# Nanobody mutations at the interface with a DUF4440 domain-containing protein

Target, a DUF4440 domain-containing protein from Ascaridoidea: MKGIAEIQKLHDDLGALRKAGKYEEALKHCTEDCYFMTPLKSSYSAKEALEVAKNPVVQEYSKADSKVTVDDVKVTGDFAADRGHFVIQKDGEKKGSYLAIWKKDGDSWKLAAICFNFTMEQ

Starting nanobody, numbered sequentially along the chain: QVQLVESGGGLVQTGDSLRLSCAASGRTSILQALGWFRQAPGKERELVAAIPTFDGSTYYADFAKGRFTISRDNAKNMLYLRMSSLKPEDTAVYYCAASKGLLLYPGDSEDNYWGQGTQVTVSS

Here is the predicted structure of the unmutated complex.
Amino acid sequence: MKGIAEIQKLHDDLGALRKAGKYEEALKHCTEDCYFMTPLKSSYSAKEALEVAKNPVVQEYSKADSKVTVDDVKVTGDFAADRGHFVIQKDGEKKGSYLAIWKKDGDSWKLAAICFNFTMEQ
Amino acid sequence: QVQLVESGGGLVQTGDSLRLSCAASGRTSILQALGWFRQAPGKERELVAAIPTFDGSTYYADFAKGRFTISRDNAKNMLYLRMSSLKPEDTAVYYCAASKGLLLYPGDSEDNYWGQGTQVTVSS
């Protein structure tokens, strides 16, 4: 399972940057054309990502305790397909799943696209 | 599309309560989030409260916590903001807003719809 540990570290590092309010630094780990397909708004690009990150609601979630767990990584050429799940401690436990695409950039990976959603509880 | 019409604003005194209402009509089934913004003279529009957030919970700005309550009546397509313990600092135009996504933004967005605004004035 090479790649899982490397991608897991990227998720942990990005989470820490966002929790510390370092949104511009977190965006340096994304490609210039990174695309976000999330429940936060209509699909948006890296151009809009800082405004999304600074939204008051989003900031409350970024500051909450959370855990992202990479479940599988498939690497083909300069791309990695990464799927996993997350838990956020925000007024109780909130769970979800994601799919991310990473693009190799020199010796590192940059996020090229991400989709996530929350698991609805009944 | 979607039309939002606010009502219930007016002149009140410090300490009073006031309930704002917002009637939604048109293609309301495309809306995922509802909320209230306010804009004081010379200030930027700021989010007061939103329902739901992207996980189903409710958001309140710090200045609103403990004093304001957002609620909705889905059967009537109504959104409410009950404001209590009002202060002169709460004086603003209050806007009902709705979004096709789960975030509401203070500026223009292709996902956002806006009401015309209702004035709330709180005297000393």
């Amino acid at each position: 399972m090479k790649g899982i540990a490397e991608i897991q570290k990227l998720h942990d590092d990005l989470g820490a940057l966002r929790k510390a309010g370092k949104y511009e630094e977190a965006l340096k780990h994304c490609t210039e054309d990174c695309y976000f397909m999330t429940p936060l708004k209509s699909s948006y690009s890296a151009k809009e990502a800082l405004e999304v990150a600074k939204n008051p609601v989003v900031q409350e979630y970024s500051k909450a305790d959370s855990k992202v767990t990479v479940d599988d990584v498939k690497v083909t050429g300069d791309f990695a397909a990464d799927r996993g799940h997350f838990v956020i401690q925000k007024d109780g436990e909130k769970k979800g799943s994601y799919l991310a695409i990473w693009k190799k950039d020199g010796d590192s990976w940059k996020l090229a696209a991400i989709c996530f959603n929350f698991t609805m509880e009944q | 599309q979607v039309q939002l019409v606010e009502s219930g604003g007016g002149l009140v005194q410090t300490g009073d309560s006031l309930r704002l209402s917002c009637a939604a009509s048109g293609r309301t089934s495309i809306l995922q989030a509802l909320g209230w913004f306010r804009q004081a003279p010379g200030k930027e529009r700021e989010l007061v409260a939103a329902i739901p957030t992207f996980d189903g919970s409710t958001y309140y700005a710090d200045f609103a916590k403990g004093r304001f309550t957002i609620s909705r009546d889905n059967a009537k397509n109504m959104l409410y903001l009950r404001m209590s313990s009002l202060k002169p600092e709460d004086t603003a135009v209050y806007y009902c807003a709705a979004s096709k996504g789960l975030l509401l933004y203070p500026g223009d967005s292709e996902d956002n719809y806006w009401g015309q605004g209702t004035q709330v004035t709180v005297s000393s």

All structures and binding outcomes here came from prediction, and none was measured.

## CDR3 beside the target's Lys41

On this prediction, p.Asp111Tyr weakened binding relative to the starting design, which served as the parent. The binder's Asp111, in CDR3, had only grazed target Lys41, and with tyrosine there the complex could not be modelled reliably. So faint a contact did not explain the loss, although a bulky ring may have been hard to accommodate. The mutation was discarded.

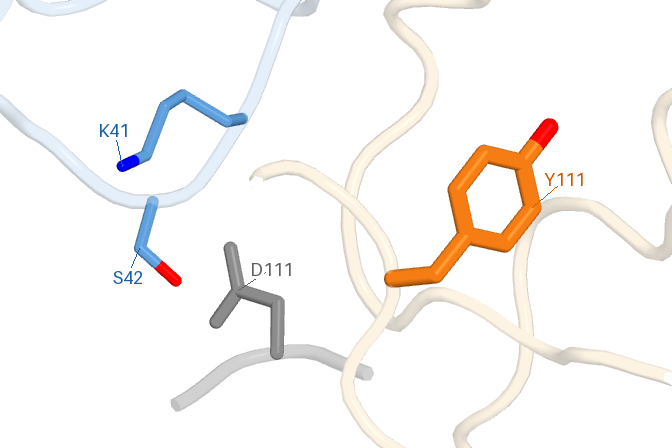
The p.Asp111Tyr candidate is laid onto the parent's pose, with the old side chain in gray, the new one in orange and target Lys41 and Ser42 in blue. The close-ups each come from a single predicted structure, whose polar contacts are dashed; some don't hold up in repeat predictions, and the text doesn't count them.

According to the structural model, p.Tyr105Met increased binding to the target. In CDR3, Tyr105 had packed against the target's helical residues Glu51 and Val52. Methionine kept both contacts and also reached target Lys41, perhaps because a flexible chain fitted between helix and loop more easily than a rigid ring. The binder's Leu102 gained a backbone hydrogen bond with target Leu40, while framework Lys65 lost its salt bridge to target Glu60. This candidate became the parent.

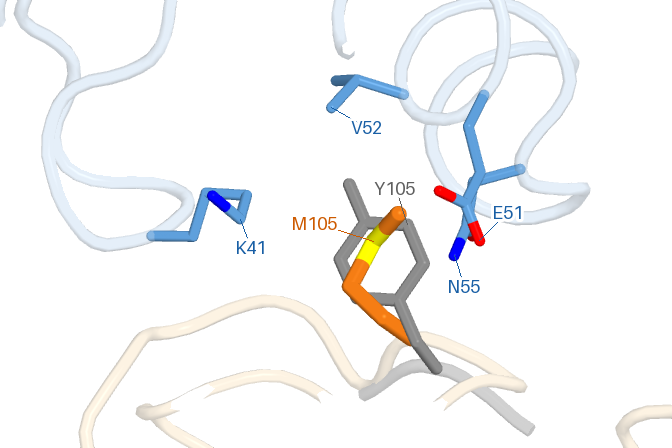
The p.Tyr105Met mutation is shown with target Lys41, Glu51, Val52 and Asn55.

## CDR2 on the target helix and CDR3 at Ser42

With the parent as the baseline, p.Pro52Phe greatly raised predicted affinity. Proline at this CDR2 position had made no lasting contact, whereas phenylalanine packed on target Val57. The large ring probably covered more of this hydrophobic spot, and removing proline may also have freed the loop's backbone. In CDR3, Leu102 began to pack on target Leu40, and Met105 lost contact with target Val52. The mutation was carried forward.

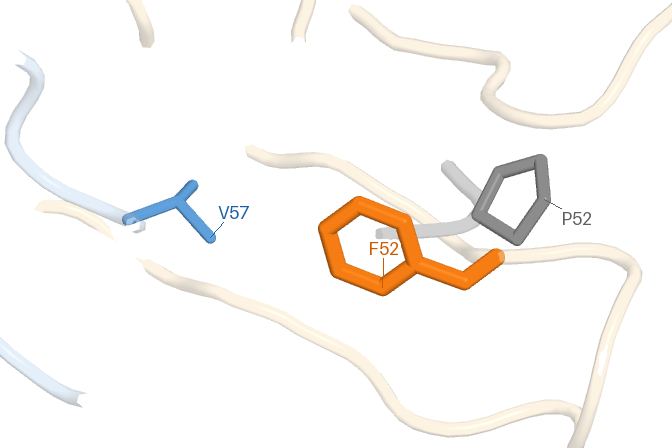
The p.Pro52Phe mutation is shown with target Val57.

In terms of predicted binding, p.Glu110Asp left the nanobody about on par with the parent. Glu110, in CDR3, had packed against target Ser42 and formed a hydrogen bond with it. Aspartate carried the same charge on a shorter chain and made no persistent contact, which suggested that those interactions had contributed little. Glu110 was retained.

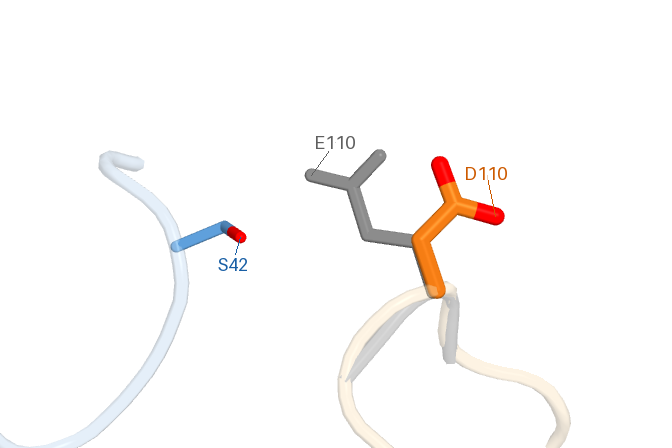
The p.Glu110Asp mutation is shown with target Ser42.

In the p.Tyr59Thr + p.Leu104Ile candidate, modelled binding was stronger than in the parent. Tyr59, in CDR2, had lain against target Pro56, Val57 and Glu60. The smaller threonine gave up Pro56, kept the other two and added a hydrogen bond to Glu60, an acidic partner well suited to its hydroxyl. In CDR3, Leu104 had made a backbone hydrogen bond to target Asn55, which isoleucine only brushed.

Elsewhere in CDR2, Phe52 gained packing on target Tyr61, Ser57 a hydrogen bond to target Lys94, and Thr58 a backbone hydrogen bond to target Lys90. The loop may have settled closer to the target, but neither mutation was tested alone, so neither could be credited. Both entered the parent.

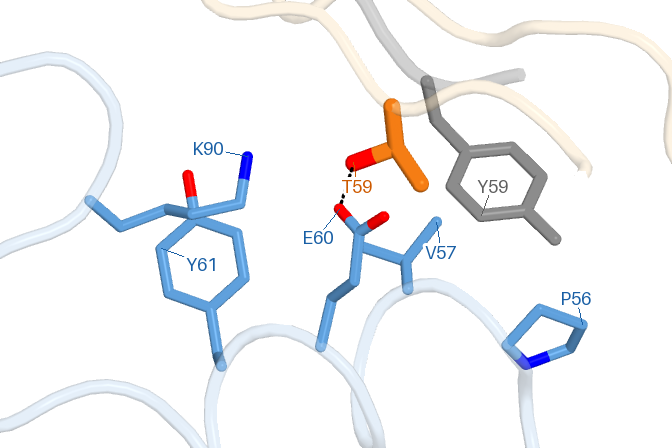
The p.Tyr59Thr mutation is shown with target Pro56, Val57, Glu60, Tyr61 and Lys90.

## The polar stretch of CDR3

On this prediction, p.Pro106Ser + p.Ser109Asp made no appreciable difference to binding. Position 106 of the binder had no lasting contact as either residue. Asp109, unlike the serine it replaced, formed a salt bridge with target Lys41, but it also sat near target Glu48, so attraction and repulsion may have cancelled. The binder's Ile104 gained a backbone hydrogen bond to target Asn55. Neither mutation was kept.

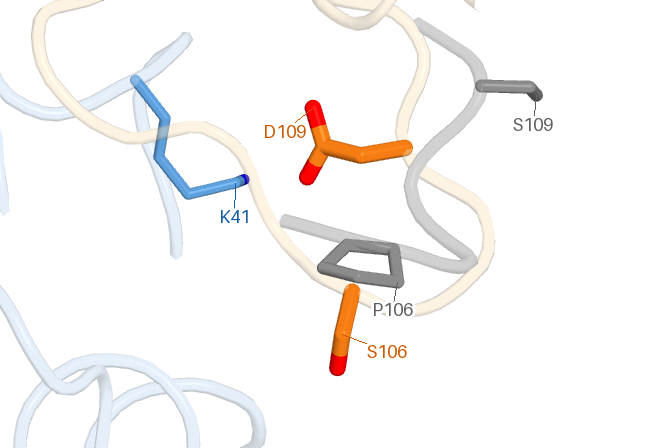
The p.Pro106Ser + p.Ser109Asp mutations are shown with target Lys41.

According to the structural model, p.Asp111Tyr, now made in the current parent, sharply decreased binding. In this background the binder's Asp111 packed on target Ser42 and hydrogen-bonded to both its side chain and its backbone. Tyrosine again yielded no trustworthy complex. A compact carboxylate can accept several hydrogen bonds at short range, which a long aromatic side chain probably could not reproduce. Asp111 stayed.

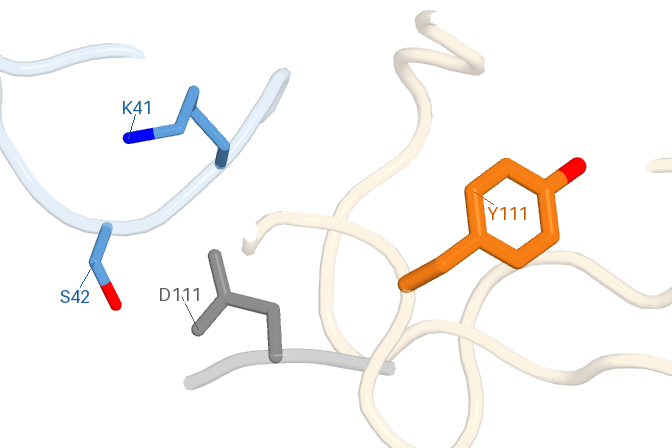
The p.Asp111Tyr candidate is laid onto the parent's pose near target Lys41 and Ser42.

## CDR1 and contacts with the target's loops

Relative to the parent, p.Leu31Ile kept predicted affinity near baseline. Neither isomer at this CDR1 position engaged the target consistently, and the binder's Asp111 lost its packing on target Ser42 without evident cost. The mutation was not adopted.

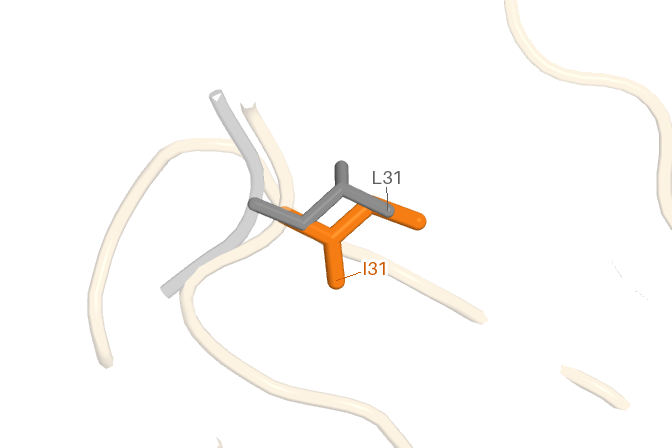
The p.Leu31Ile mutation is shown, with no target residue close enough to draw.

For binding the target, p.Leu102Glu presumably made the nanobody far inferior to the parent. Leu102, in CDR3, had formed backbone-to-backbone hydrogen bonds with target Pro39 and Leu40 and packed on both, as well as on Phe118. Glutamate preserved the Pro39 and Leu40 interactions but lost Phe118, and the binder's Phe52 lost contact with target Tyr61. The backbone pairing thus appeared insufficient by itself, and placing a charge among nonpolar residues was probably costly. Leu102 was retained.

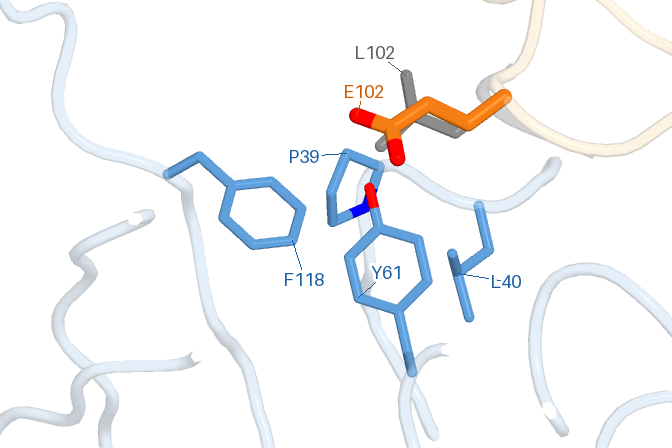
The p.Leu102Glu mutation is shown with target Pro39, Leu40, Tyr61 and Phe118.

In the p.Ile30Ser candidate, computed binding was about as strong as in the parent. This CDR1 position made no sustained contact before or after, which may explain why a small polar residue was tolerated. The binder's Asp111 again lost its packing on target Ser42. The parent was unchanged.

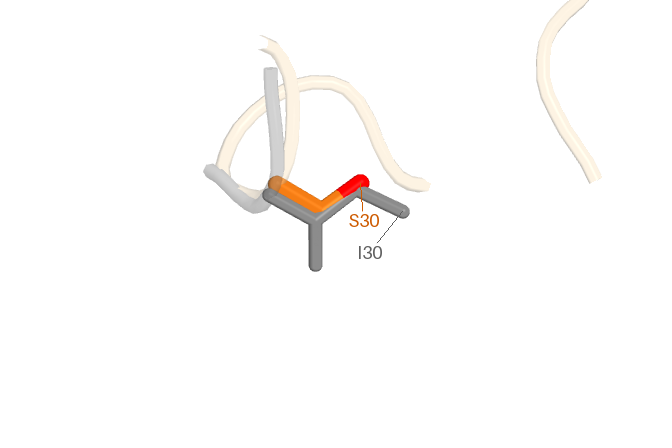
The p.Ile30Ser mutation is shown, with no target residue within drawing range.

On this prediction, p.Thr58Asn left binding much the same. Both residues at this CDR2 position made backbone hydrogen bonds to target Lys90 and Asp91, and such bonds need not depend on the side chain. The neighbouring Ser57 lost its hydrogen bond to target Lys94 with no clear penalty. Thr58 was kept.

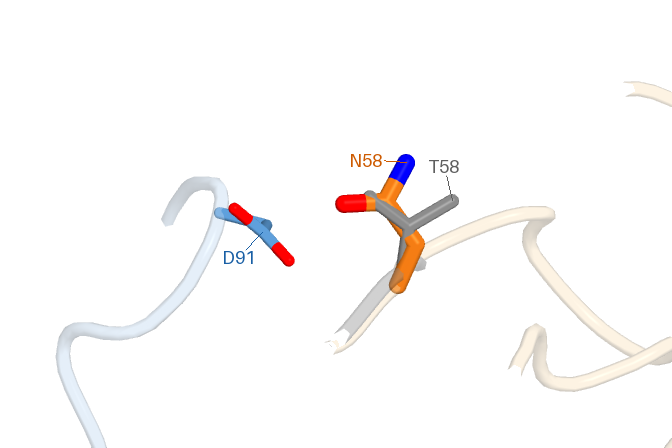
The p.Thr58Asn mutation is shown with target Asp91.

According to the structural model, p.Lys100Arg + p.Ser109Asp left binding essentially unaffected. Neither original CDR3 residue had held a contact with the target, and Arg100 only skimmed target Ser42. Asp109 made no lasting contact this time, so its earlier salt bridge to target Lys41 did not appear dependable. The pair was set aside.

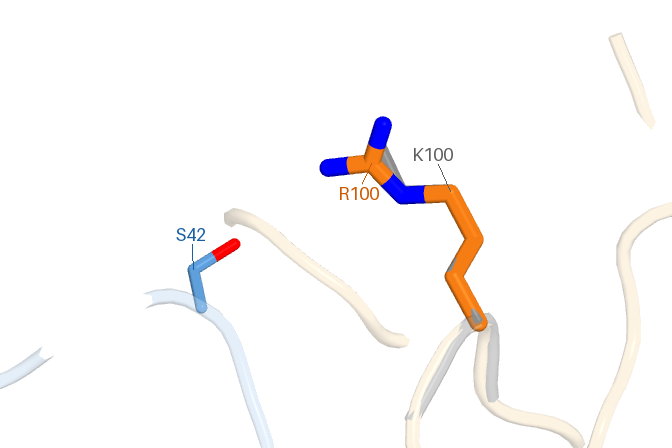
The p.Lys100Arg mutation is shown with target Ser42.

## CDR3 position 103 and positions in CDR1 and CDR2

With the parent as the baseline, p.Leu103Asp greatly lowered predicted affinity. The binder's Leu103 had paired its backbone with target Leu40 and packed against Leu40, Asn55, Val57 and Val58, bridging the target's loop and helix. With aspartate, no reliable binding arrangement emerged. A short, charged side chain would probably fill this largely nonpolar site poorly and pay a penalty for shedding water. The candidate was dropped.

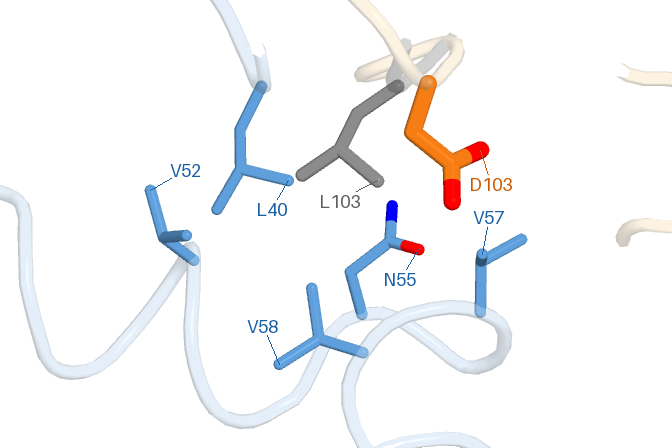
The p.Leu103Asp candidate is laid onto the parent's pose near target Leu40, Val52, Asn55, Val57 and Val58.

In terms of expected binding, p.Ala33Ser + p.Thr53Ser put the nanobody roughly level with the parent. Ala33 in CDR1 and Thr53 in CDR2 had no persistent target contacts, and the serines made none either. Neither mutation was carried forward.

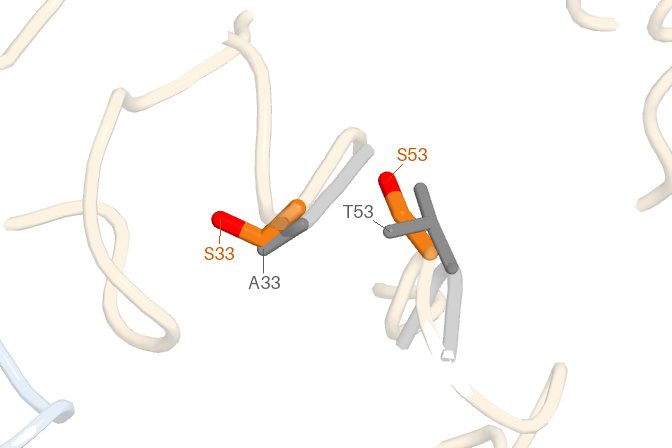
The p.Ala33Ser + p.Thr53Ser mutations are shown, with no target residue near enough to draw.

In the p.Ile30Ser + p.Thr53Ser candidate, modelled binding was far weaker than in the parent. Neither position held a target contact before or after, and each mutation had appeared in a neutral candidate, so direct contacts did not explain the result. Elsewhere, the binder's Phe52, Ser57 and Lys65 lost their interactions with target Tyr61, Lys94 and Glu60, respectively, while its Asp55 gained packing on target Lys94. Trimming both side chains may have loosened the support for CDR2. The pair was discarded.

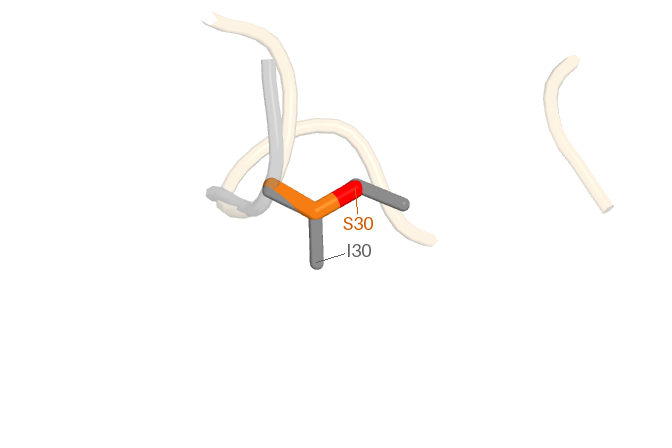
The p.Ile30Ser mutation is shown, with no target residue close enough to include.

On this prediction, p.Leu103His made binding much weaker. It replaced the leucine that had packed among target Leu40, Asn55, Val57 and Val58, and the complex could no longer be placed with confidence. Histidine is larger than aspartate and usually uncharged, so the two results together suggested a need for nonpolar character and suitable shape, beyond simply avoiding charge. Leu103 was retained.

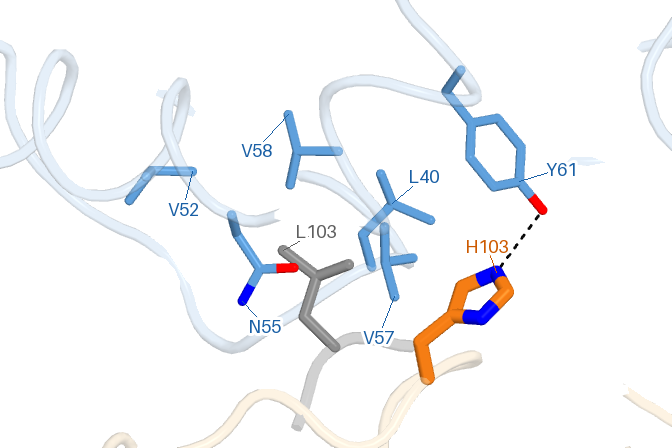
The p.Leu103His candidate is laid onto the parent's pose near target Leu40, Val52, Asn55, Val57, Val58 and Tyr61.

## The assembled interface

The best design carried p.Pro52Phe + p.Tyr59Thr + p.Leu104Ile + p.Tyr105Met. It was predicted to bind far better than the starting nanobody, and its interface was modelled with confidence.

Final sequence: QVQLVESGGGLVQTGDSLRLSCAASGRTSILQALGWFRQAPGKERELVAAIFTFDGSTTYADFAKGRFTISRDNAKNMLYLRMSSLKPEDTAVYYCAASKGLLIMPGDSEDNYWGQGTQVTVSS

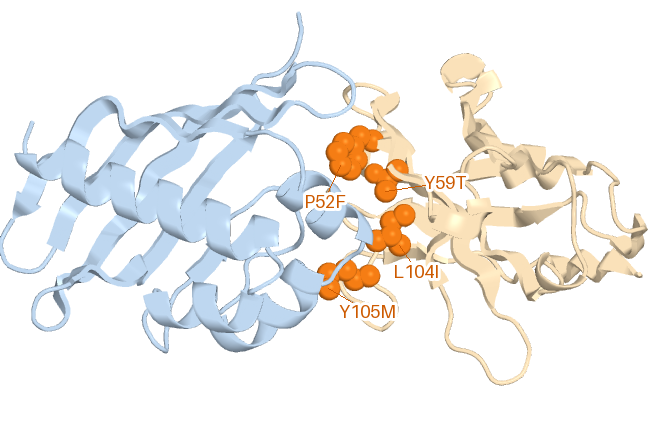
The final complex is shown with the target in pale blue, the binder in pale orange and the side chains that differ from the start as orange spheres.

The predictions favored a hydrophobic centre. In CDR3, this meant Leu102 on target Pro39, Leu40 and Phe118, and Leu103 on target Leu40, Asn55, Val57 and Val58, both also pairing their backbones with the target's loop. Flexible Met105 was preferred to tyrosine beside target Lys41, Glu51 and Val52. In CDR2, aromatic Phe52 on target Val57 and Tyr61 gave the largest predicted gain. The binder's Phe54 covered target Phe118 and Met120, and its Leu47 met target Pro56, although neither was varied.

Around that centre, the models favored compact polar residues: Asp111 at target Ser42 and, supported only together with Ile104, Thr59 at target Glu60. Untested salt bridges joined the binder's Asp55, Lys65 and Asp108 to target Lys94, Glu60 and Lys41, respectively. Conservative mutations at binder positions 31, 58 and 110, and candidates with an added charge at 109, brought no predicted benefit. The predictions argued against charged or polar replacements for the binder's Leu102 and Leu103, a bulky ring at 111, and serines at both 30 and 53.